The target is a thiol-disulfide isomerase/thioredoxin from Catenuloplanes.

Target sequence: MGAALLALSACVSPPESWVEAAPPAASSGPPAASSGAPATASSPPAPRPEPTGPVPELLTFTGTTLDGKTFDGTSLAHRPAVLWFWAPWCATCASQGWTVAKEAPRYADRVPIVGVAGLSTDTAAMNKFVADYGIGGVPQINDGAGELWTRFEVTRQSYYVMLDASGTVVHKGWLDDQDLVAWLDRLAA

Starting binder sequence: QREYSNEEKDRIYDELEEDMERRGLSDKEIVRGLFYFFFLLGNGYSVETIRSALEELIRRLKRR

Predicted complex (target, then binder):
Amino acid sequence: MGAALLALSACVSPPESWVEAAPPAASSGPPAASSGAPATASSPPAPRPEPTGPVPELLTFTGTTLDGKTFDGTSLAHRPAVLWFWAPWCATCASQGWTVAKEAPRYADRVPIVGVAGLSTDTAAMNKFVADYGIGGVPQINDGAGELWTRFEVTRQSYYVMLDASGTVVHKGWLDDQDLVAWLDRLAA
Amino acid sequence: QREYSNEEKDRIYDELEEDMERRGLSDKEIVRGLFYFFFLLGNGYSVETIRSALEELIRRLKRR
Repeated sequence: MGAALLALSACVSPPESWVEAAPPAASSGPPAASSGAPATASSPPAPRPEPTGPVPELLTFTGTTLDGKTFDGTSLAHRPAVLWFWAPWCATCASQGWTVAKEAPRYADRVPIVGVAGLSTDTAAMNKFVADYGIGGVPQINDGAGELWTRFEVTRQSYYVMLDASGTVVHKGWLDDQDLVAWLDRLAA
Repeated sequence: QREYSNEEKDRIYDELEEDMERRGLSDKEIVRGLFYFFFLLGNGYSVETIRSALEELIRRLKRR
């Protein structure tokens, strides 16, 4: 165990950013930057956009979905949202997947649900999980690096994080199907 | 090269999370330790080697 293990730990230990250098989101989707948009002479100076409030710091993140798209956490600002933290090896998460697939479309315009896959570096297993439980209609972030699990301080797979419109966490934990729906109804009201 | 079943991963997860909580680690520290553990497991390190490495990491985090 001793010094040899400590040396191996130090040599193997990821740098501070190892979790971010873990797998690039599934595949690097090329940004199809269309630069054909005319940069027309700026119309009258655009009024400075005034958000209804500051973007919550908790939502100032970006991630990459399992299907290779960029997910901007600020898109969840100023409305309630649910984050669902799961691992591809988690049986409880598999059971939740059926309910998420059923309920997410009913609330998508008021209380988006976003999946956050973690506790695994096996992207193929994550994609199989999404396919097996029909949850590809929900944005699914590859958080194999654990950045979002850390940001939201989620220490267990199968947890939901409920955010109100101000970006405040109003619930964090496991919920059965009835309680999930009750929370979605409450947040959507 | 040992492959761990889903049930074994779930049991290992529970034991590690509970131990780190008992040692007074914050939730962020627990998450980082758990992801570190599963990252090394995916790279073929033995559980015993990883537990030793994680033990040293925890000792450094518990400077108080």

All structures and binding effects described here are computed predictions, not measurements.

## Mutant 1

Binder Lys28 rests on target Thr150 and Glu153, and binder Arg32 grazes that threonine. Is K28D/R32D an upgrade?

Prediction: No, a severe downgrade. No reliable complex emerges. Replacing positive charges with negative ones near target Glu153 may cause repulsion, though neither mutation is tested alone.

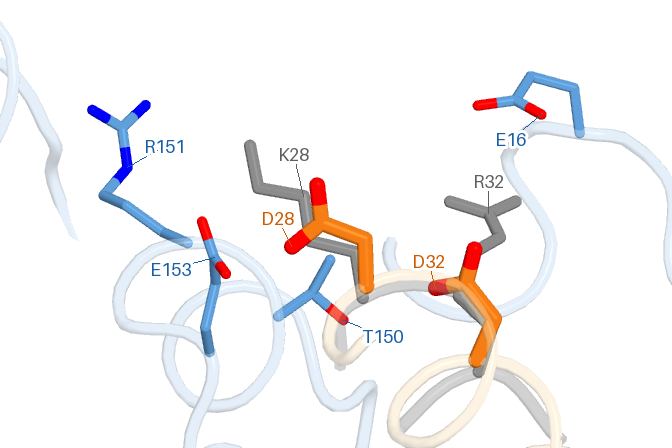
K28D/R32D overlaid on the parent's pose, with old side chains gray, new ones orange, and target Glu16, Thr150, Arg151 and Glu153 blue. Each close-up shows one of several predicted models, with close polar atoms joined by dashes; the text counts only contacts that most of the models share.

## Mutant 2

Binder Asp27 touches target Thr155 near the like-charged Glu153, while binder Phe38 meets target Trp89 and Leu119. Does binding get worse or better with D27Y/F38V?

Prediction: Worse, most likely. The binder shifts, its Tyr27 meeting target Glu153 and Thr155 and its Val38 keeping only Leu119. Lost aromatic packing may outweigh any relief from repulsion, but the effects are not separated.

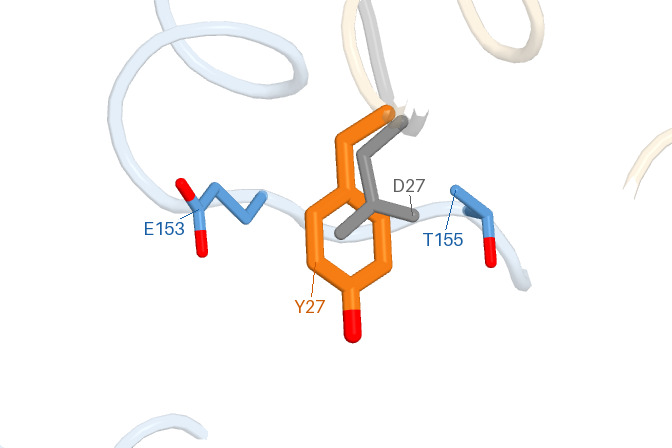
D27Y beside target Glu153 and Thr155, with the parent overlaid on the new pose.

## Mutant 3

Ser52, in binder helix 3, has no lasting target contact. Does S52M improve binding?

Prediction: No, it's roughly neutral. The methionine reaches target Leu5, apparently to little benefit.

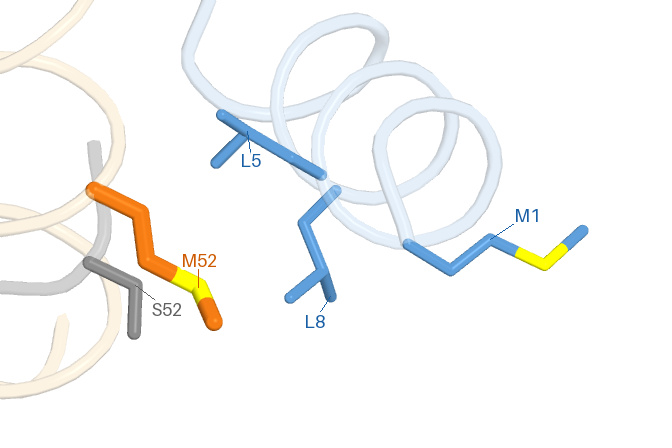
S52M with target Met1, Leu5 and Leu8.

## Mutant 4

Phe39, in binder helix 2, only brushes target Thr121. What's the effect of F39N on binding?

Prediction: Positive. The asparagine contacts target Pro23 and Thr121 and hydrogen-bonds to the Gly144 backbone. Contacts with target Pro14 and Pro15 form elsewhere. A smaller, polar side chain probably suits these loops better than a phenyl ring. F39N enters the parent sequence.

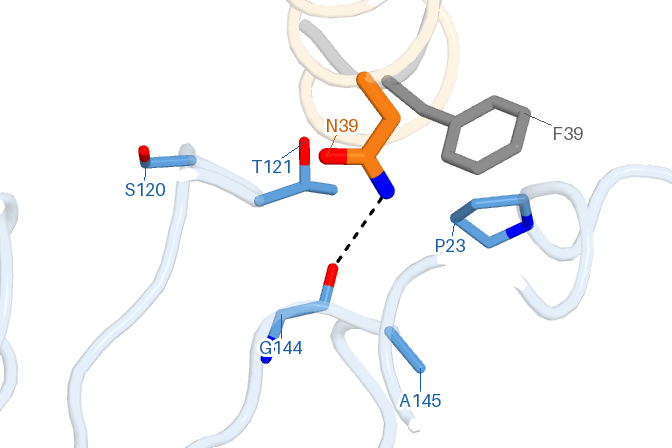
F39N among target Pro23, Thr121 and Gly144, with the parent overlaid on the new pose.

## Mutant 5

Lys28, in binder helix 2, lies against target Thr150 and Glu153. How does K28L look for binding?

Prediction: Unremarkable, with binding essentially unchanged. Leucine keeps only Thr150, and binder Asn39 loses its hydrogen bond. Neither that bond nor the lysine's charge seems essential.

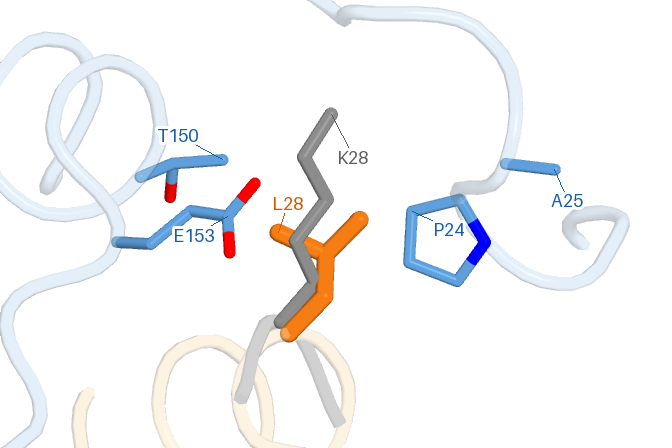
K28L with target Pro24, Ala25, Thr150 and Glu153.

## Mutant 6

Leu34, in binder helix 2, skims target Leu119 and Thr155. Would L34M be preferred over the parent sequence for engaging the target?

Prediction: No; neither binds better. Methionine also just skims Leu119, and a new hydrogen bond from binder Glu17 to target Thr155 brings no evident gain.

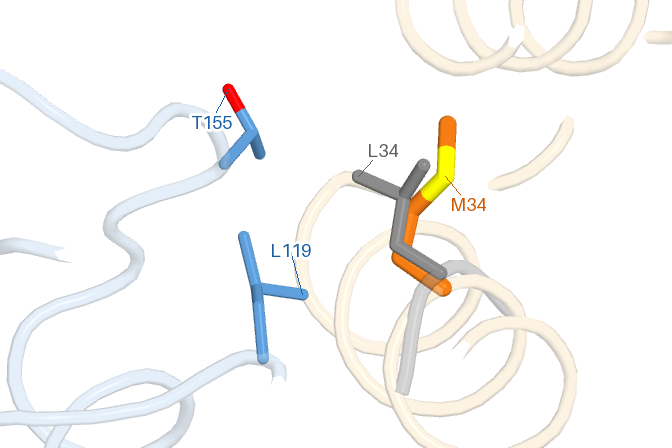
L34M near target Leu119 and Thr155.

## Mutant 7

Lys9, in binder helix 1, leans on target Trp89. Is K9F an upgrade?

Prediction: No, more of a sidegrade. Phenylalanine meets the same tryptophan, suggesting that lysine's hydrocarbon stem already covers it adequately.

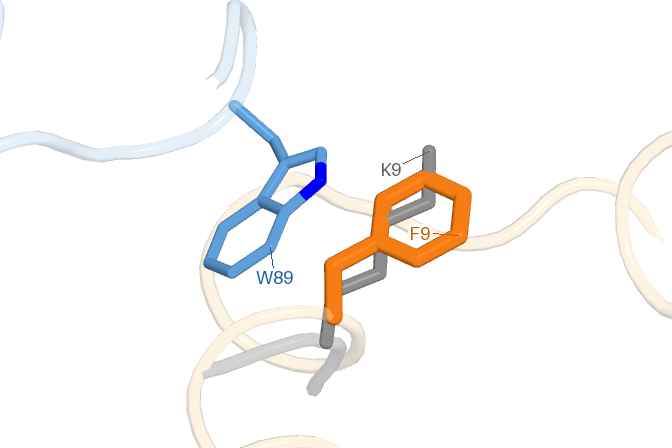
K9F beside target Trp89.

## Mutant 8

In binder helix 2, Arg32 rests on target Trp18, which binder Gly33 scarcely reaches. Can you tell whether binding gets worse or better with R32Q/G33D?

Prediction: Much worse, most likely. The binder shifts, its Gln32 only grazing target Thr150 and its Asp33 finding no partner. Binder Asn39 also releases target Thr121 and Gly144. Losing arginine, crowding an acid into glycine's place, or both could be responsible.

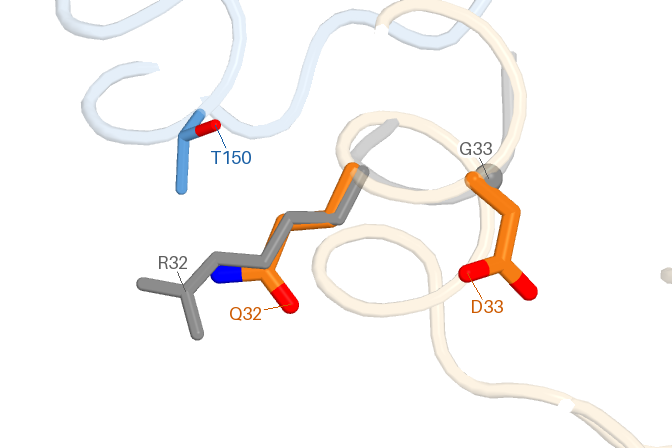
R32Q/G33D near target Thr150, with the parent overlaid on the new pose.

## Mutant 9

Ala53, in binder helix 3, lightly touches target Pro14. Does A53D improve binding?

Prediction: No, it's roughly neutral. Aspartate makes no stable contact. Other binder contacts with target Pro14, Pro15 and Gly144 lapse, so they may contribute little.

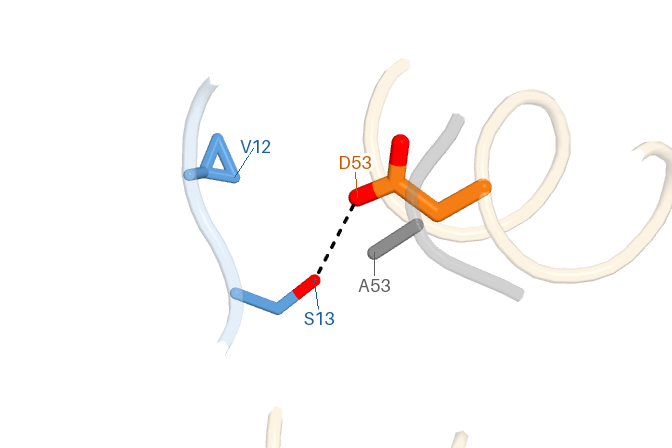
A53D with target Val12 and Ser13.

## Mutant 10

Asn6, in binder helix 1, sits against target Trp89. What's the effect of N6M on binding?

Prediction: Negative. Methionine retains target Trp89 and adds Ala91, so the contacts do not explain the decline.

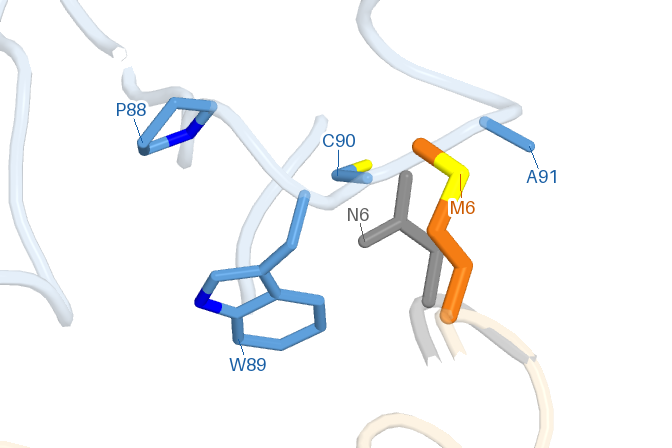
N6M with target Pro88, Trp89, Cys90 and Ala91.

## Mutant 11

Leu54, in binder helix 3, contacts target Trp18. How does L54E look for binding?

Prediction: Unremarkable, with little change. Glutamate gives up the tryptophan, while binder Arg60 settles against target Pro14. The leucine's contact appears dispensable.

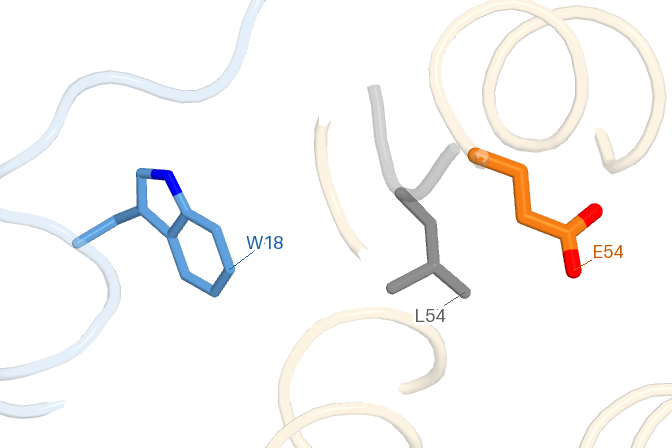
L54E near target Trp18.

## Mutant 12

Binder Phe38 lies against target Trp89 and Leu119, and binder Leu57 against target Pro15, Ser17 and Trp18. Would F38K/L57F be preferred over the parent sequence?

Prediction: No, the parent binds far better. The mutant has no dependable bound arrangement. Placing a charge against a hydrophobic patch is a plausible cause, although the bulkier residue at binder position 57 may contribute.

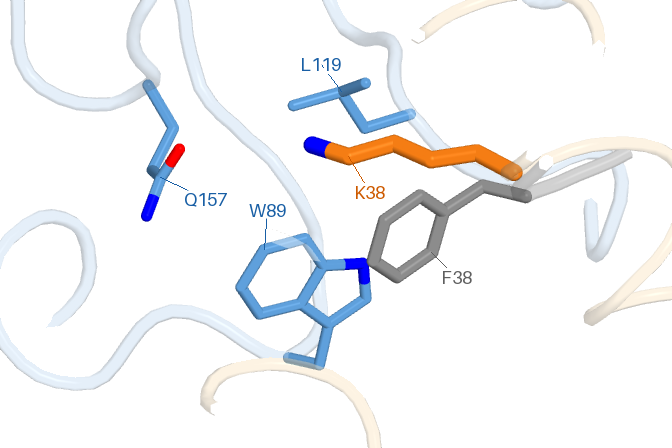
F38K overlaid on the parent's pose, with target Trp89, Leu119 and Gln157.

## Mutant 13

Binder Glu29 brushes target Trp18, and binder Arg60 hydrogen-bonds to the backbone of target Pro15. Is E29R/R60N an upgrade?

Prediction: No, more of a sidegrade. Binder Arg29 skims target Trp18 and Val19, while binder Asn60 disengages. Both positions seem peripheral.

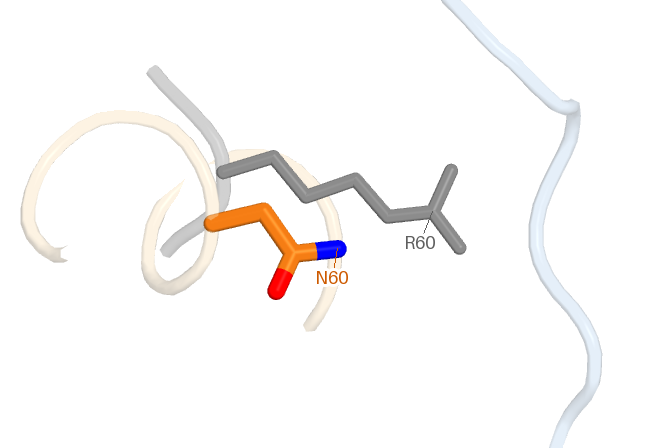
R60N, with the parent overlaid on the new pose and no target residue close enough to draw.

## Mutant 14

Glu56, in binder helix 3, touches target Pro14. Does binding get worse or better with E56I?

Prediction: Most likely neither. Isoleucine loses that contact and binder Leu57 leaves target Pro15, again suggesting that these prolines matter little.

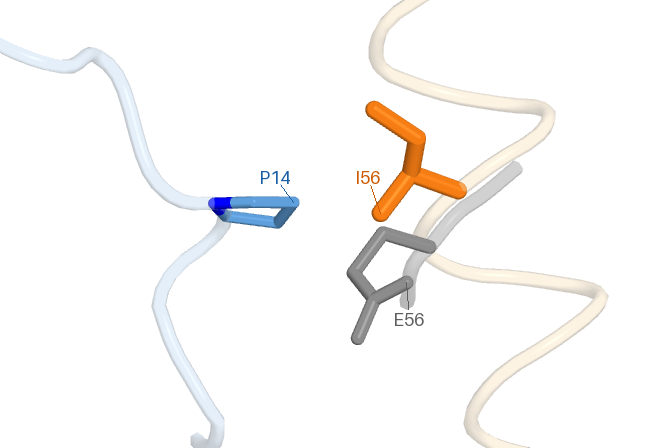
E56I near target Pro14.

## Mutant 15

Neither Gly42 in binder helix 2 nor Val47 in helix 3 consistently touches the target. Does G42E/V47E improve binding?

Prediction: Yes, greatly. Binder Glu42 hydrogen-bonds to target Ser120 and Thr121, including the latter's backbone, while binder Glu47 stays out of contact. Binder Asn39 lets go of target Thr121 and Gly144. A carboxylate suits the loop's hydroxyl and amide donors, which may explain the gain, but neither mutation is tested alone. Both enter the parent sequence.

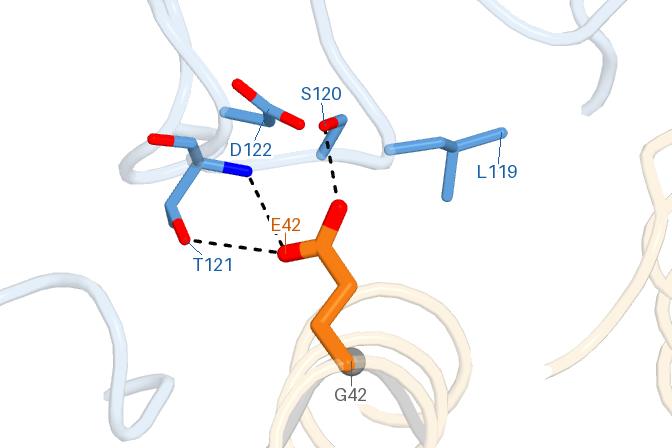
G42E with target Leu119, Ser120, Thr121 and Asp122.

## Mutant 16

Binder Lys28 meets target Thr150 and Glu153, whereas binder Leu61 has no regular partner. What's the effect of K28H/L61V on binding?

Prediction: Neutral. Histidine keeps both contacts and hydrogen-bonds to target Glu153 and the Thr150 backbone, while valine remains unengaged. The new bonds may merely replace bonds to water.

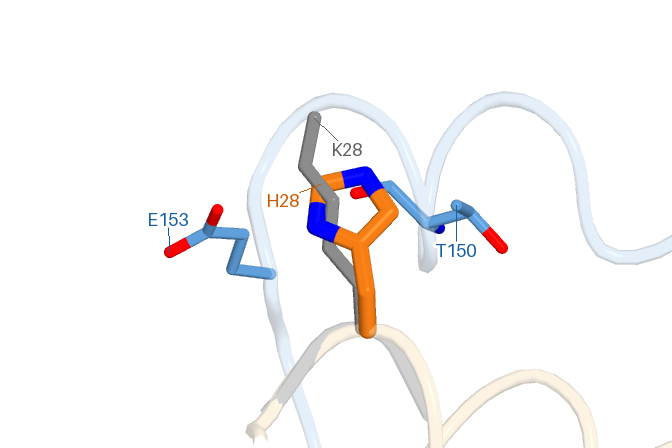
K28H beside target Thr150 and Glu153, with the parent overlaid on the new pose.

## Mutant 17

Tyr13, in binder helix 1, contacts target Trp89, Leu119, Arg156 and Gln157 and hydrogen-bonds to the Thr155 and Arg156 backbone. How does Y13I look for binding?

Prediction: Promising, as binding improves. Isoleucine keeps only Trp89 and Leu119, but binder Asp10, Glu17 and Asp27 gain contact with target Trp89, Arg156 and Glu153, respectively. A compact hydrophobic residue may let its neighbours settle closer, outweighing the lost bonds. Y13I enters the parent sequence.

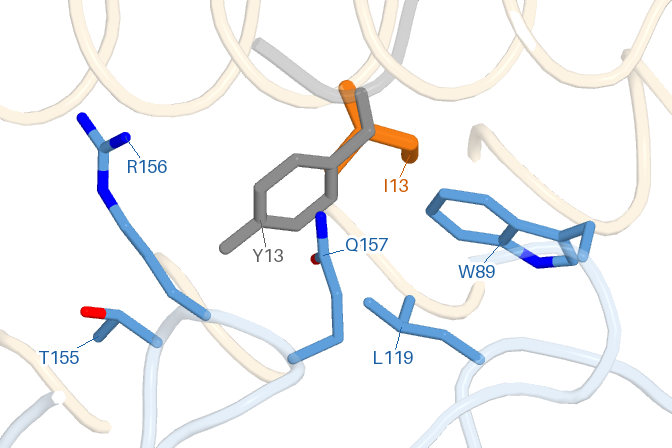
Y13I among target Trp89, Leu119, Thr155, Arg156 and Gln157.

## Mutant 18

Phe37, in binder helix 2, makes no persistent target contact. Would F37L be preferred over the parent sequence?

Prediction: No; neither binds better. Leucine is equally unengaged, which probably explains the tolerance.

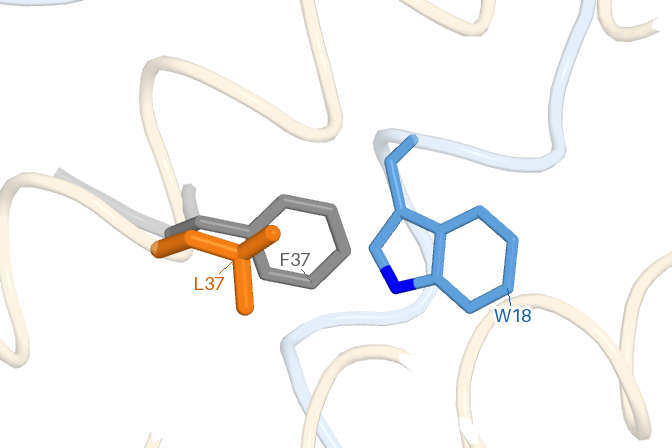
F37L with target Trp18.

## What the target wants

The best design carries Y13I/F39N/G42E/V47E and is predicted to bind far better than the starting binder, with a confidently modelled interface.

Final binder sequence: QREYSNEEKDRIIDELEEDMERRGLSDKEIVRGLFYFFNLLENGYSEETIRSALEELIRRLKRR

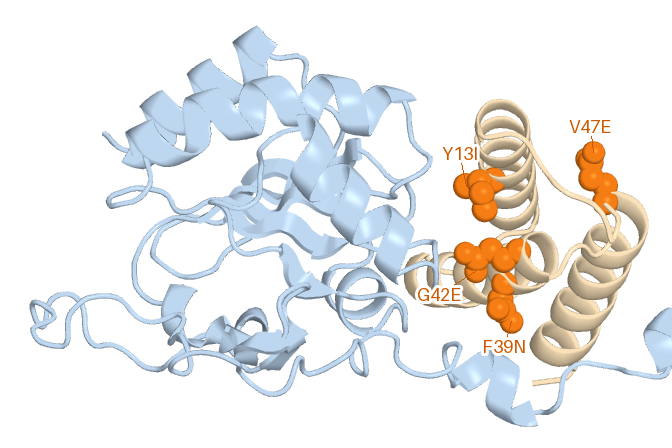
The whole final complex, with the target pale blue, the binder pale orange and side chains that differ from the start as orange spheres.

The predictions favor an interface carried by binder helices 1 and 2. Its core is hydrophobic: the binder's compact Ile13 and aromatic Phe38 cover target Trp89 and Leu119, while binder Val31 and Phe35, never varied, lie against target Trp149.

Around this core, the favored side chains are polar: asparagine at binder positions 6 and 39, and glutamate at 42 facing target Ser120 and Thr121, tested only alongside glutamate at 47. In the final model, binder Asp14, Glu17 and Glu18 also form salt bridges with target Arg156.

The predictions argue against methionine at binder position 6 and against replacing binder Phe38 or Arg32 or adding aspartates around the latter, though all but the first warning come from paired mutations. Extra peripheral contacts or hydrogen bonds do not by themselves promise better predicted binding.